The target is an acetyltransferase of the GNAT family from Cyanophyceae, and the sequence shown may be one domain of it. The binder is a nanobody. Each chain is numbered sequentially from its first residue, not by an antibody scheme.

Target sequence: MKANFLVSPLEVDDEPVLWEMLMHAAHESSVEAVKANPDLAQYVLEWGRAGDLGVIAKQDKAAVGAAWVRLWSAENQGYGYVSDDIPELAIAVVPRMRGQGIGTVLLSKILQLARPHFPAVCLSIRQDNPALRLYERTGFVKFAGSEVTNRAGGVSFTMLYRF

Starting nanobody sequence: QVQLQESGGGTVQPGGSLKLSCSAAPEFFSSVSGIGWFRQAPGQEREFVAGIRLSDGGTYYADSVKGRFTISRDNAMNAVYLQMNSVKAEDTAVYYCAAQKKPNDEWGVRRMDYWGQGTQVTVSS

Co-folded model of the target and the binder:
């Protein structure tokens, strides 16, 4: 059959798990690196503030992935910022569990959770990220003119899913 | 009114070097978080070259210039420099200094809040 895992809402005490997931989502080599970079750390710091929603995937009580959204403001923007009322999505699956449909389930669940609260969800993605196909298939659309040179020297852009 | 002033443009031979300068009033630099260099060749879109975050001095480069160009800041002179080494014909462009208000380690035309008027760099033998 398929891999057994359970998806449930993120809790405030799940913040430690989000640091590991942020490391994977941001393409960094260590949790220390993401914590030391204010532009990355803001995605997890003080998890549970107004507008935060998330889901976590667990197999045998071990976290194997997460998807979460956070609101920004014009003064304190994330990489994919579009507007104050559109939260930005972060999502990761641990490397050993990729290719098993966990990311697809996480994406479906976080969009269901977000739908009653927001008009849309946005994300920032590197052009070479293999997940681009999944986001396009799900209904995310590239935000025109959003291309930037990312911190690694490659191209990133914003995608938007409207409800 | 806020103004960024570029200088140092000109003609240089392939393989040569050129140093560009971007300056502004001291109060302008305290109001922005990053300074970057962009360039535009005829018929092309404006593209990122190099950037520096003013708070910590972090530097960022487009892949096309890594290892050849260096961005730096002189706090005493309120200036940001682009040292262009091993220049190629493809580096021929108008070079613009630009500034962003919000902290960011990503660099794009739409993310820049202020622009200079540009300085021409021509690489020719």

All structures here are modeled, and every verdict on binding is a prediction computed from the modeled interface, not a measurement.

The site combines a helix bearing Asp39, loops around Glu75, Tyr79 and Gly145, and a strand running through Val148, Thr149 and Asn150, with Arg151 just beyond. In the starting model, the nanobody reaches it mainly with CDR3. Arg53 in CDR2 adds a salt bridge to target Asp39, and binder Asp105 sits uncomfortably near that same acid while hydrogen-bonding to target Tyr79. Each step below tests its edits on the baseline, meaning the best design so far.

Does Asn104Ala compromise recognition of the target?

Result: No, recognition is predicted to improve, and the edit joins the baseline. Asn104, in CDR3, has only slight contact with target Asp39 and Tyr79, and Ala104 merely grazes Asp39. The larger changes are elsewhere, because the pose shifts. Binder Lys102 leaves Glu75, hydrogen-bonds to Gln77 and packs against Gln77 and Tyr81, while Phe48 loses its packing on Thr149. A plausible inference is that the smaller side chain lets the loop resettle.

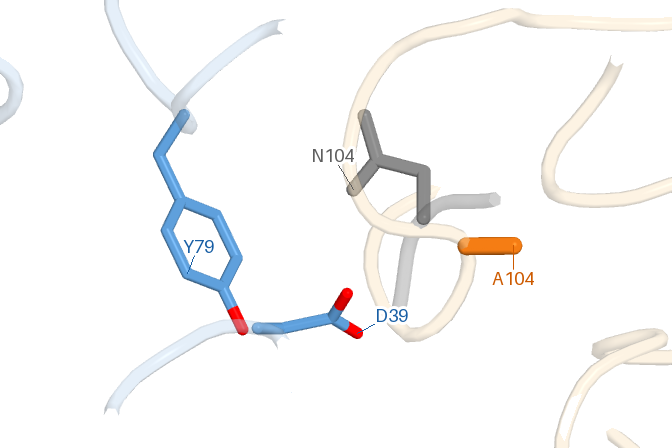
Close-up of Asn104Ala, with the old side chain gray, the new one orange, and target residues Asp39 and Tyr79 blue. Throughout, dashed lines are the polar contacts of just the one model drawn; a bond that most other predictions lack is treated as absent in the text.

Should Arg111Gln go into the affinity-maturation round?

Result: No; it is predicted to undermine binding, and the baseline stands. Arg111, late in CDR3, packs against target Val148, and Gln111 does too. What disappears is the neighboring hydrogen bond from binder Lys102 to target Gln77. That loss may account for part of the decline, since the contacts of residue 111 itself hardly change.

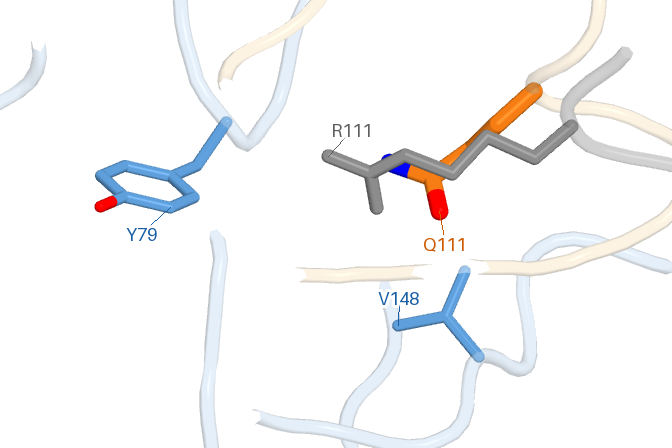
Close-up of Arg111Gln, with target residues Tyr79 and Val148.

How does Arg53Ser change affinity for the target?

Result: It probably leaves it unchanged, so the baseline keeps Arg53. This CDR2 residue forms a salt bridge with target Asp39, whereas Ser53 is short and uncharged and makes no lasting contact. Losing an ion pair at no predicted cost suggests that Arg53 gains little overall from it, perhaps because charged groups must give up water to pair.

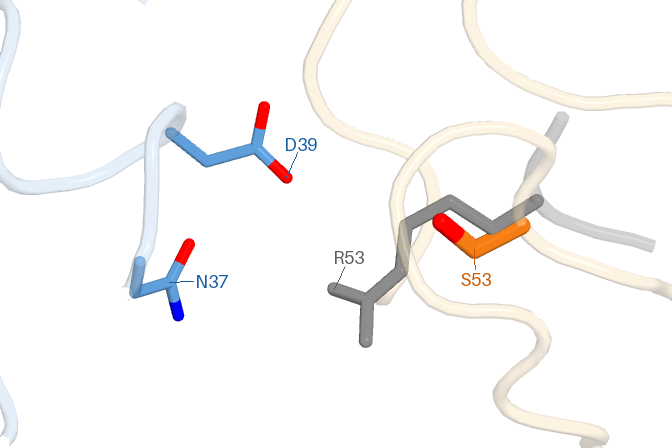
Close-up of Arg53Ser, with target residues Asn37 and Asp39.

Does Pro103Arg reduce binding to the target?

Result: Yes, it is predicted to reduce it greatly, and the edit is dropped. Pro103, in CDR3, packs against target Asp39, Gly78 and Tyr79. Arg103 looks well connected: it forms a salt bridge with Asp39, hydrogen-bonds to the backbone of Gln77 and still packs on Tyr79. Yet the pose shifts, Arg53 loses its own salt bridge with Asp39, and Lys102 loses its hold on Gln77. The likely lesson is that a second positive charge competes for Asp39 and displaces contacts already in place.

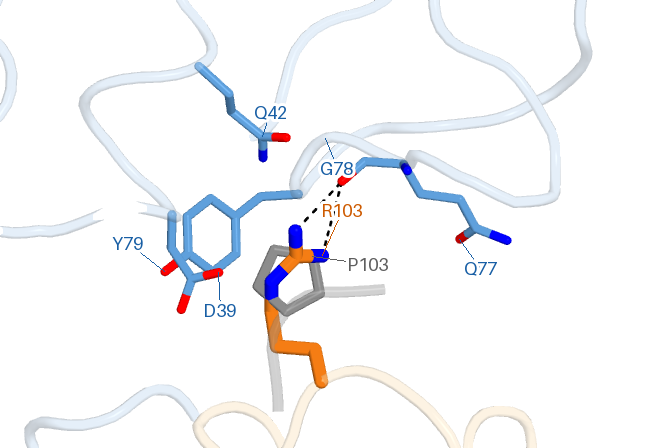
Close-up of Pro103Arg, with target residues Asp39, Gln42, Gln77, Gly78 and Tyr79.

Describe the change in predicted affinity resulting from Pro103Leu, Arg110Leu and Arg111Lys, made together.

Result: Predicted affinity falls sharply, and the baseline is kept. All three residues are in CDR3. Before the edits, Pro103 packs on Asp39, Gly78 and Tyr79, Arg110 packs on Gly145 and hydrogen-bonds to its backbone, and Arg111 packs on Val148. Afterward the model offers no placement that can be trusted, so no new contacts can be read. Leu110 cannot replace a side-chain hydrogen bond, which may contribute, but the three effects cannot be separated.

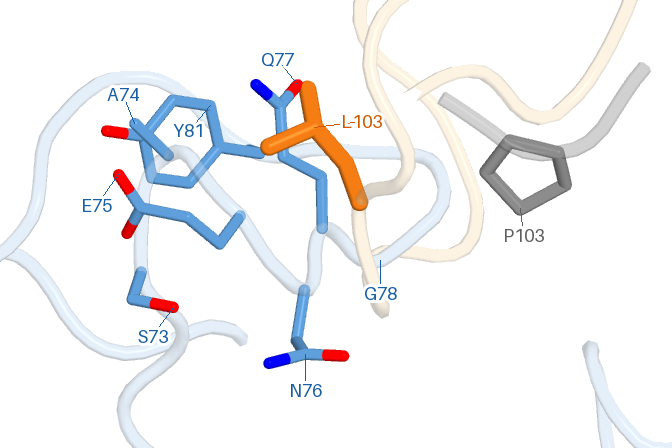
Close-up of Pro103Leu, laid onto the earlier design's pose, with target residues Ser73 to Gly78 and Tyr81.

Before I put Arg53Glu, Lys101Gln and Trp107Tyr on the order sheet, tell me: do they hurt binding to the target?

Result: Yes, binding is predicted to suffer badly, and none is carried forward. In the baseline, Arg53 pairs with target Asp39, Lys101 in CDR3 packs on Gln77, and Trp107 forms a backbone-to-backbone hydrogen bond with Thr149. The edited design has no reliable pose. Glu53 would set a negative charge against Asp39, a probable source of repulsion, though its share of the loss is unknown.

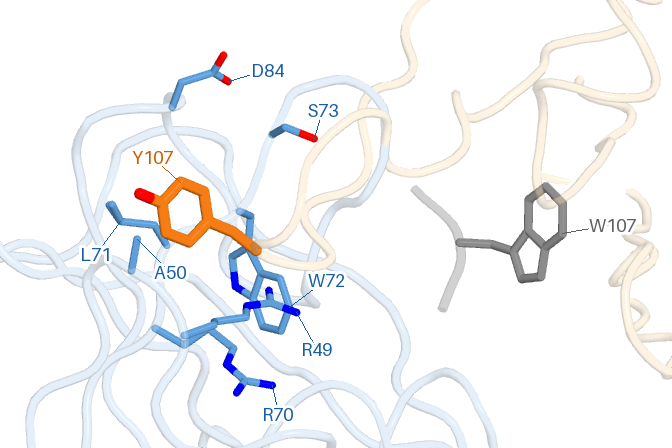
Close-up of Trp107Tyr, laid onto the earlier design's pose, with target residues Arg49, Ala50, Arg70 to Ser73 and Asp84.

Does Arg53Lys compromise recognition of the target?

Result: No, recognition is predicted to improve, and Lys53 enters the baseline. Both side chains are positively charged, and both form a salt bridge with target Asp39. The listed contacts are therefore identical and do not explain the gain. They show only that the charge pairing survives the swap.

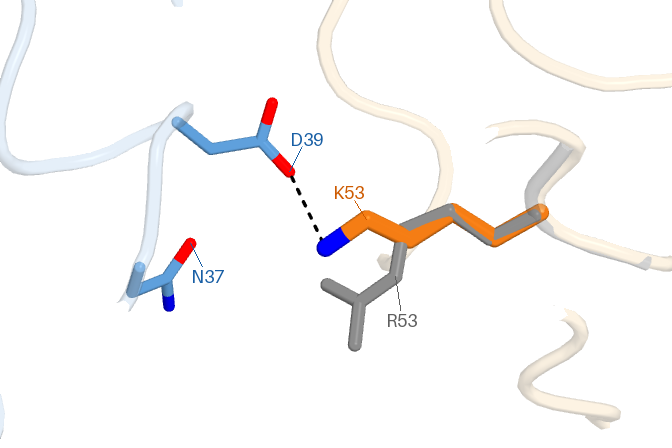
Close-up of Arg53Lys, with target residues Asn37 and Asp39.

Should Lys101Asn, Arg110Ser and Arg111Tyr go into the affinity-maturation round together?

Result: Yes; the set is predicted to boost binding, and all three edits join the baseline. Lys101 only packs on target Gln77, while Asn101 keeps that packing and hydrogen-bonds to the backbone of Ala74. Position 110 moves from packing on Gly145 to packing on Ser146 and hydrogen-bonding to its backbone. Tyr111 keeps Val148 and adds Tyr79, through packing and a hydrogen bond to its backbone. Nearby, Glu106 trades Val148 for Arg151, and Lys102 gains packing on Tyr79. Small polar side chains seem able to serve this loop-rich edge, but the gain belongs to the set.

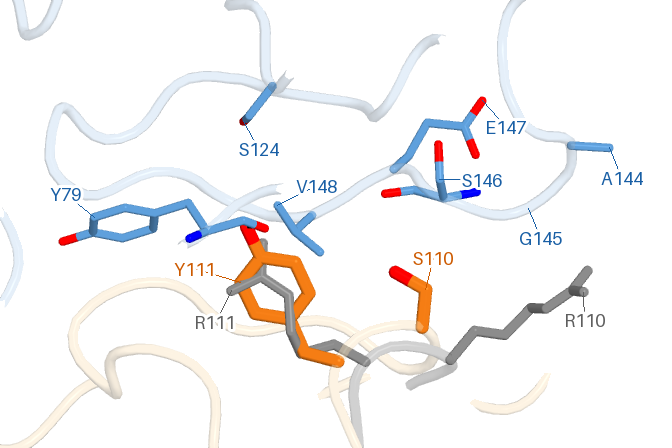
Close-up of Arg110Ser and Arg111Tyr, with target residues Tyr79, Ser124 and Ala144 to Val148.

How does Tyr111His change affinity for the target?

Result: It probably raises it, and His111 replaces Tyr111 in the baseline. His111 still packs on target Val148 but gives up both contacts with Tyr79. Binder Glu106 also changes partners, losing its salt bridge and other contacts with Arg151 and regaining packing on Val148. More is lost than gained on paper, so the contacts do not explain this improvement.

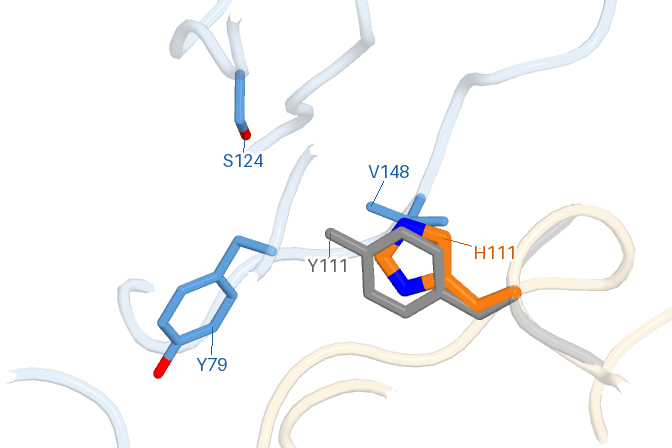
Close-up of Tyr111His, with target residues Tyr79, Ser124 and Val148.

Does Lys53Thr reduce binding to the target?

Result: Yes, it is predicted to reduce it, so Lys53 stays. The salt bridge between Lys53 and target Asp39 vanishes, and the short, neutral Thr53 finds no stable partner. Losing the charge pair is the likely reason. Arg53Ser lost a similar pair without penalty, which suggests that this pairing is worth more from lysine, or in the present baseline.

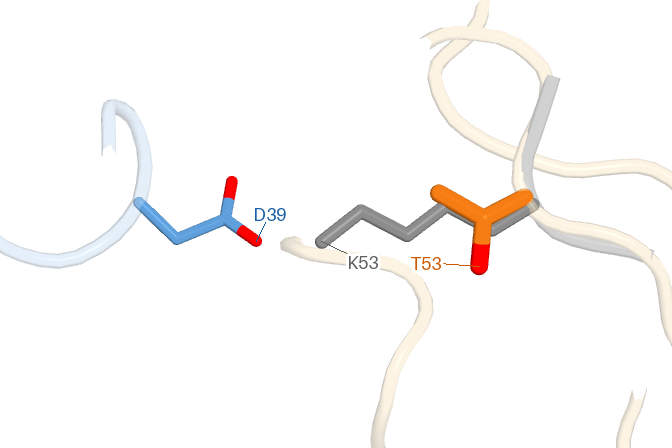
Close-up of Lys53Thr, with target residue Asp39.

Describe the change in predicted affinity resulting from Asn101Lys, Glu106Gln and His111Arg, made together.

Result: Predicted affinity drops steeply, and the baseline is unchanged. Lys101 still packs on target Gln77 but loses the hydrogen bond to the Ala74 backbone. Gln106 packs on Tyr79, Val148 and Asn150 just as Glu106 does. Arg111 keeps Val148 and adds a hydrogen bond to the Tyr79 backbone. Around them, Lys102 loses its packing on Tyr79, and Ser110 swaps Ser146 for the backbone of Gly145. The lost polar contact at position 101 may matter, but no single edit can be blamed.

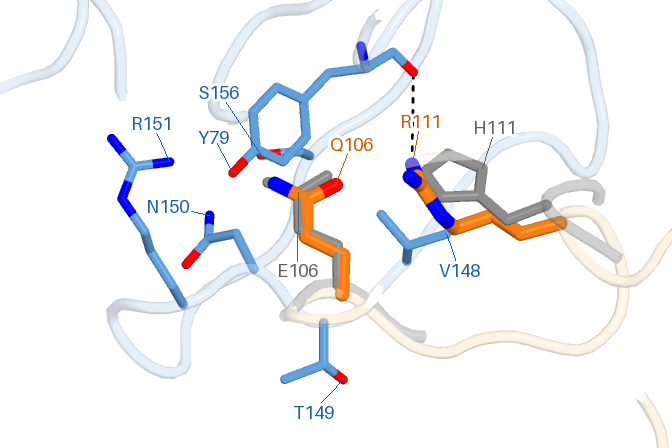
Close-up of Glu106Gln and His111Arg, with target residues Tyr79, Val148 to Arg151 and Ser156.

Before I put Asp113Glu on the order sheet, tell me: does it hurt binding to the target?

Result: No, it's predicted to be essentially neutral, and the baseline keeps Asp113. This residue, near the end of CDR3, hydrogen-bonds to target Gln77, and so does Glu113. The edit preserves both the negative charge and the contact, which fits the lack of change.

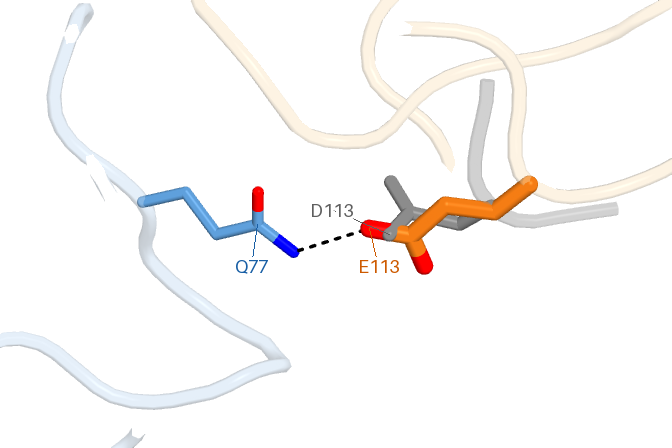
Close-up of Asp113Glu, with target residue Gln77.

Do Lys102Leu, Glu106Leu and Asp113His compromise recognition of the target?

Result: Yes, recognition is predicted to be severely compromised, and the set is rejected. Lys102 hydrogen-bonds to target Gln77 and to the backbone of Tyr81, and packs on Gln77, Tyr79 and Tyr81. Glu106 packs on Tyr79, Val148 and Asn150, and Asp113 hydrogen-bonds to Gln77. With the edits, no dependable pose emerges. Leucine cannot make the side-chain hydrogen bonds of Lys102, a likely part of the problem, although the edits are not tested separately.

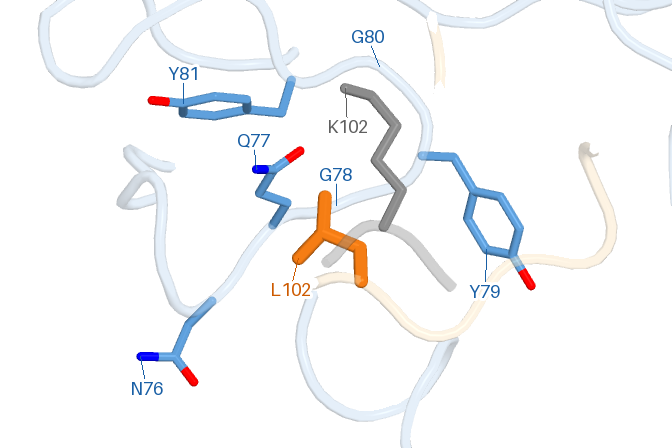
Close-up of Lys102Leu, laid onto the earlier design's pose, with target residues Asn76 to Tyr81.

Should Gly108Ser go into the affinity-maturation round?

Result: No; it is predicted to undermine binding heavily, and Gly108 remains. This CDR3 glycine only grazes target Glu147 and Val148, so there is little contact to lose. Even so, the edited design has no trustworthy pose. Perhaps the loop needs glycine's small size or flexibility here, but the contacts alone cannot settle it.

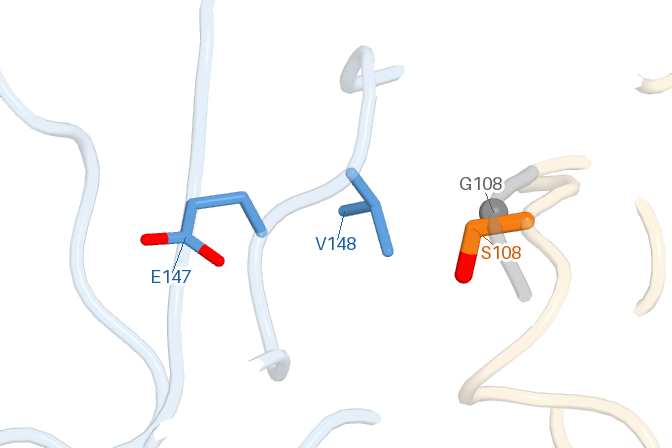
Close-up of Gly108Ser, with target residues Glu147 and Val148.

How does Asp113Thr change affinity for the target?

Result: It probably leaves it unchanged, and Asp113 is retained. The hydrogen bond to target Gln77 goes, leaving Thr113 with only a glancing touch. As Glu113 also proves neutral, this contact appears to contribute little.

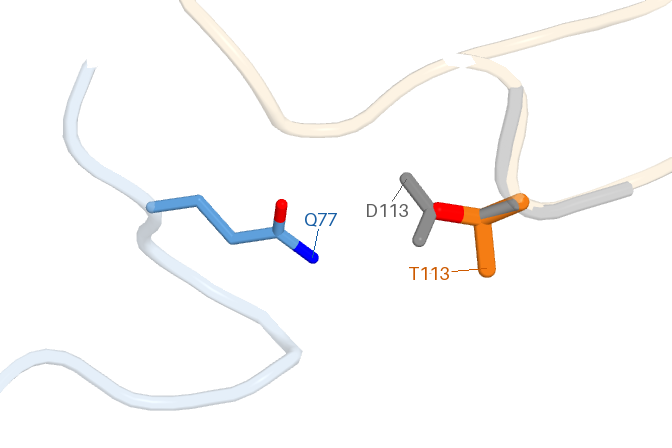
Close-up of Asp113Thr, with target residue Gln77.

The best design overall is the baseline reached with Tyr111His. It differs from the start by Arg53Lys, Lys101Asn, Asn104Ala, Arg110Ser and Arg111His, and its predicted binding is far better.

Final nanobody sequence: QVQLQESGGGTVQPGGSLKLSCSAAPEFFSSVSGIGWFRQAPGQEREFVAGIKLSDGGTYYADSVKGRFTISRDNAMNAVYLQMNSVKAEDTAVYYCAAQNKPADEWGVSHMDYWGQGTQVTVSS

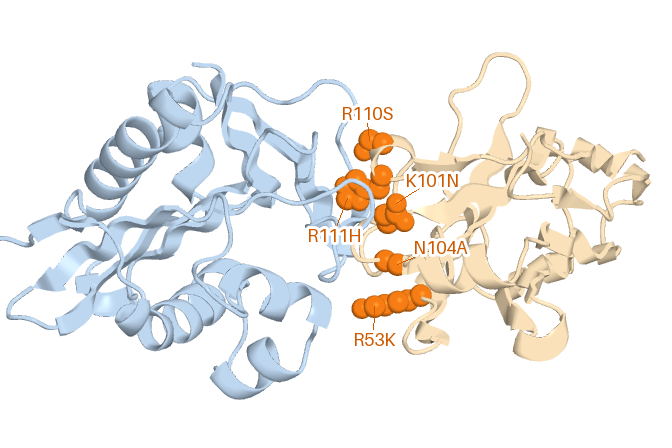
The whole final complex, with the target pale blue, the binder pale orange, and the side chains that differ from the start shown as orange spheres.

What does this target want from a binder? The predictions favor a CDR3 that lies across the Gln77 to Tyr81 loop and the Val148 to Asn150 strand, with CDR2 placing a positive charge opposite Asp39. At position 53, lysine is the best choice tried; neutral side chains range from harmless to harmful, depending on the baseline. Position 103 favors compact proline over arginine, even though arginine makes new polar contacts. Position 104 favors small alanine, and position 108 favors glycine.

At position 111, histidine against Val148 does best, ahead of tyrosine, while glutamine is worse than the original arginine. Asparagine at 101 and serine at 110 look favorable, but they arrive in a group, so their separate worth is unproven. Lys102 and Glu106 carry many contacts and are sensibly kept, though they too are tested only in groups. Position 113 has freedom: aspartate, glutamate and threonine are predicted to be equivalent. The main things to avoid are extra positive charge at 103, added bulk at 108, and trading well-placed polar groups for greasy ones.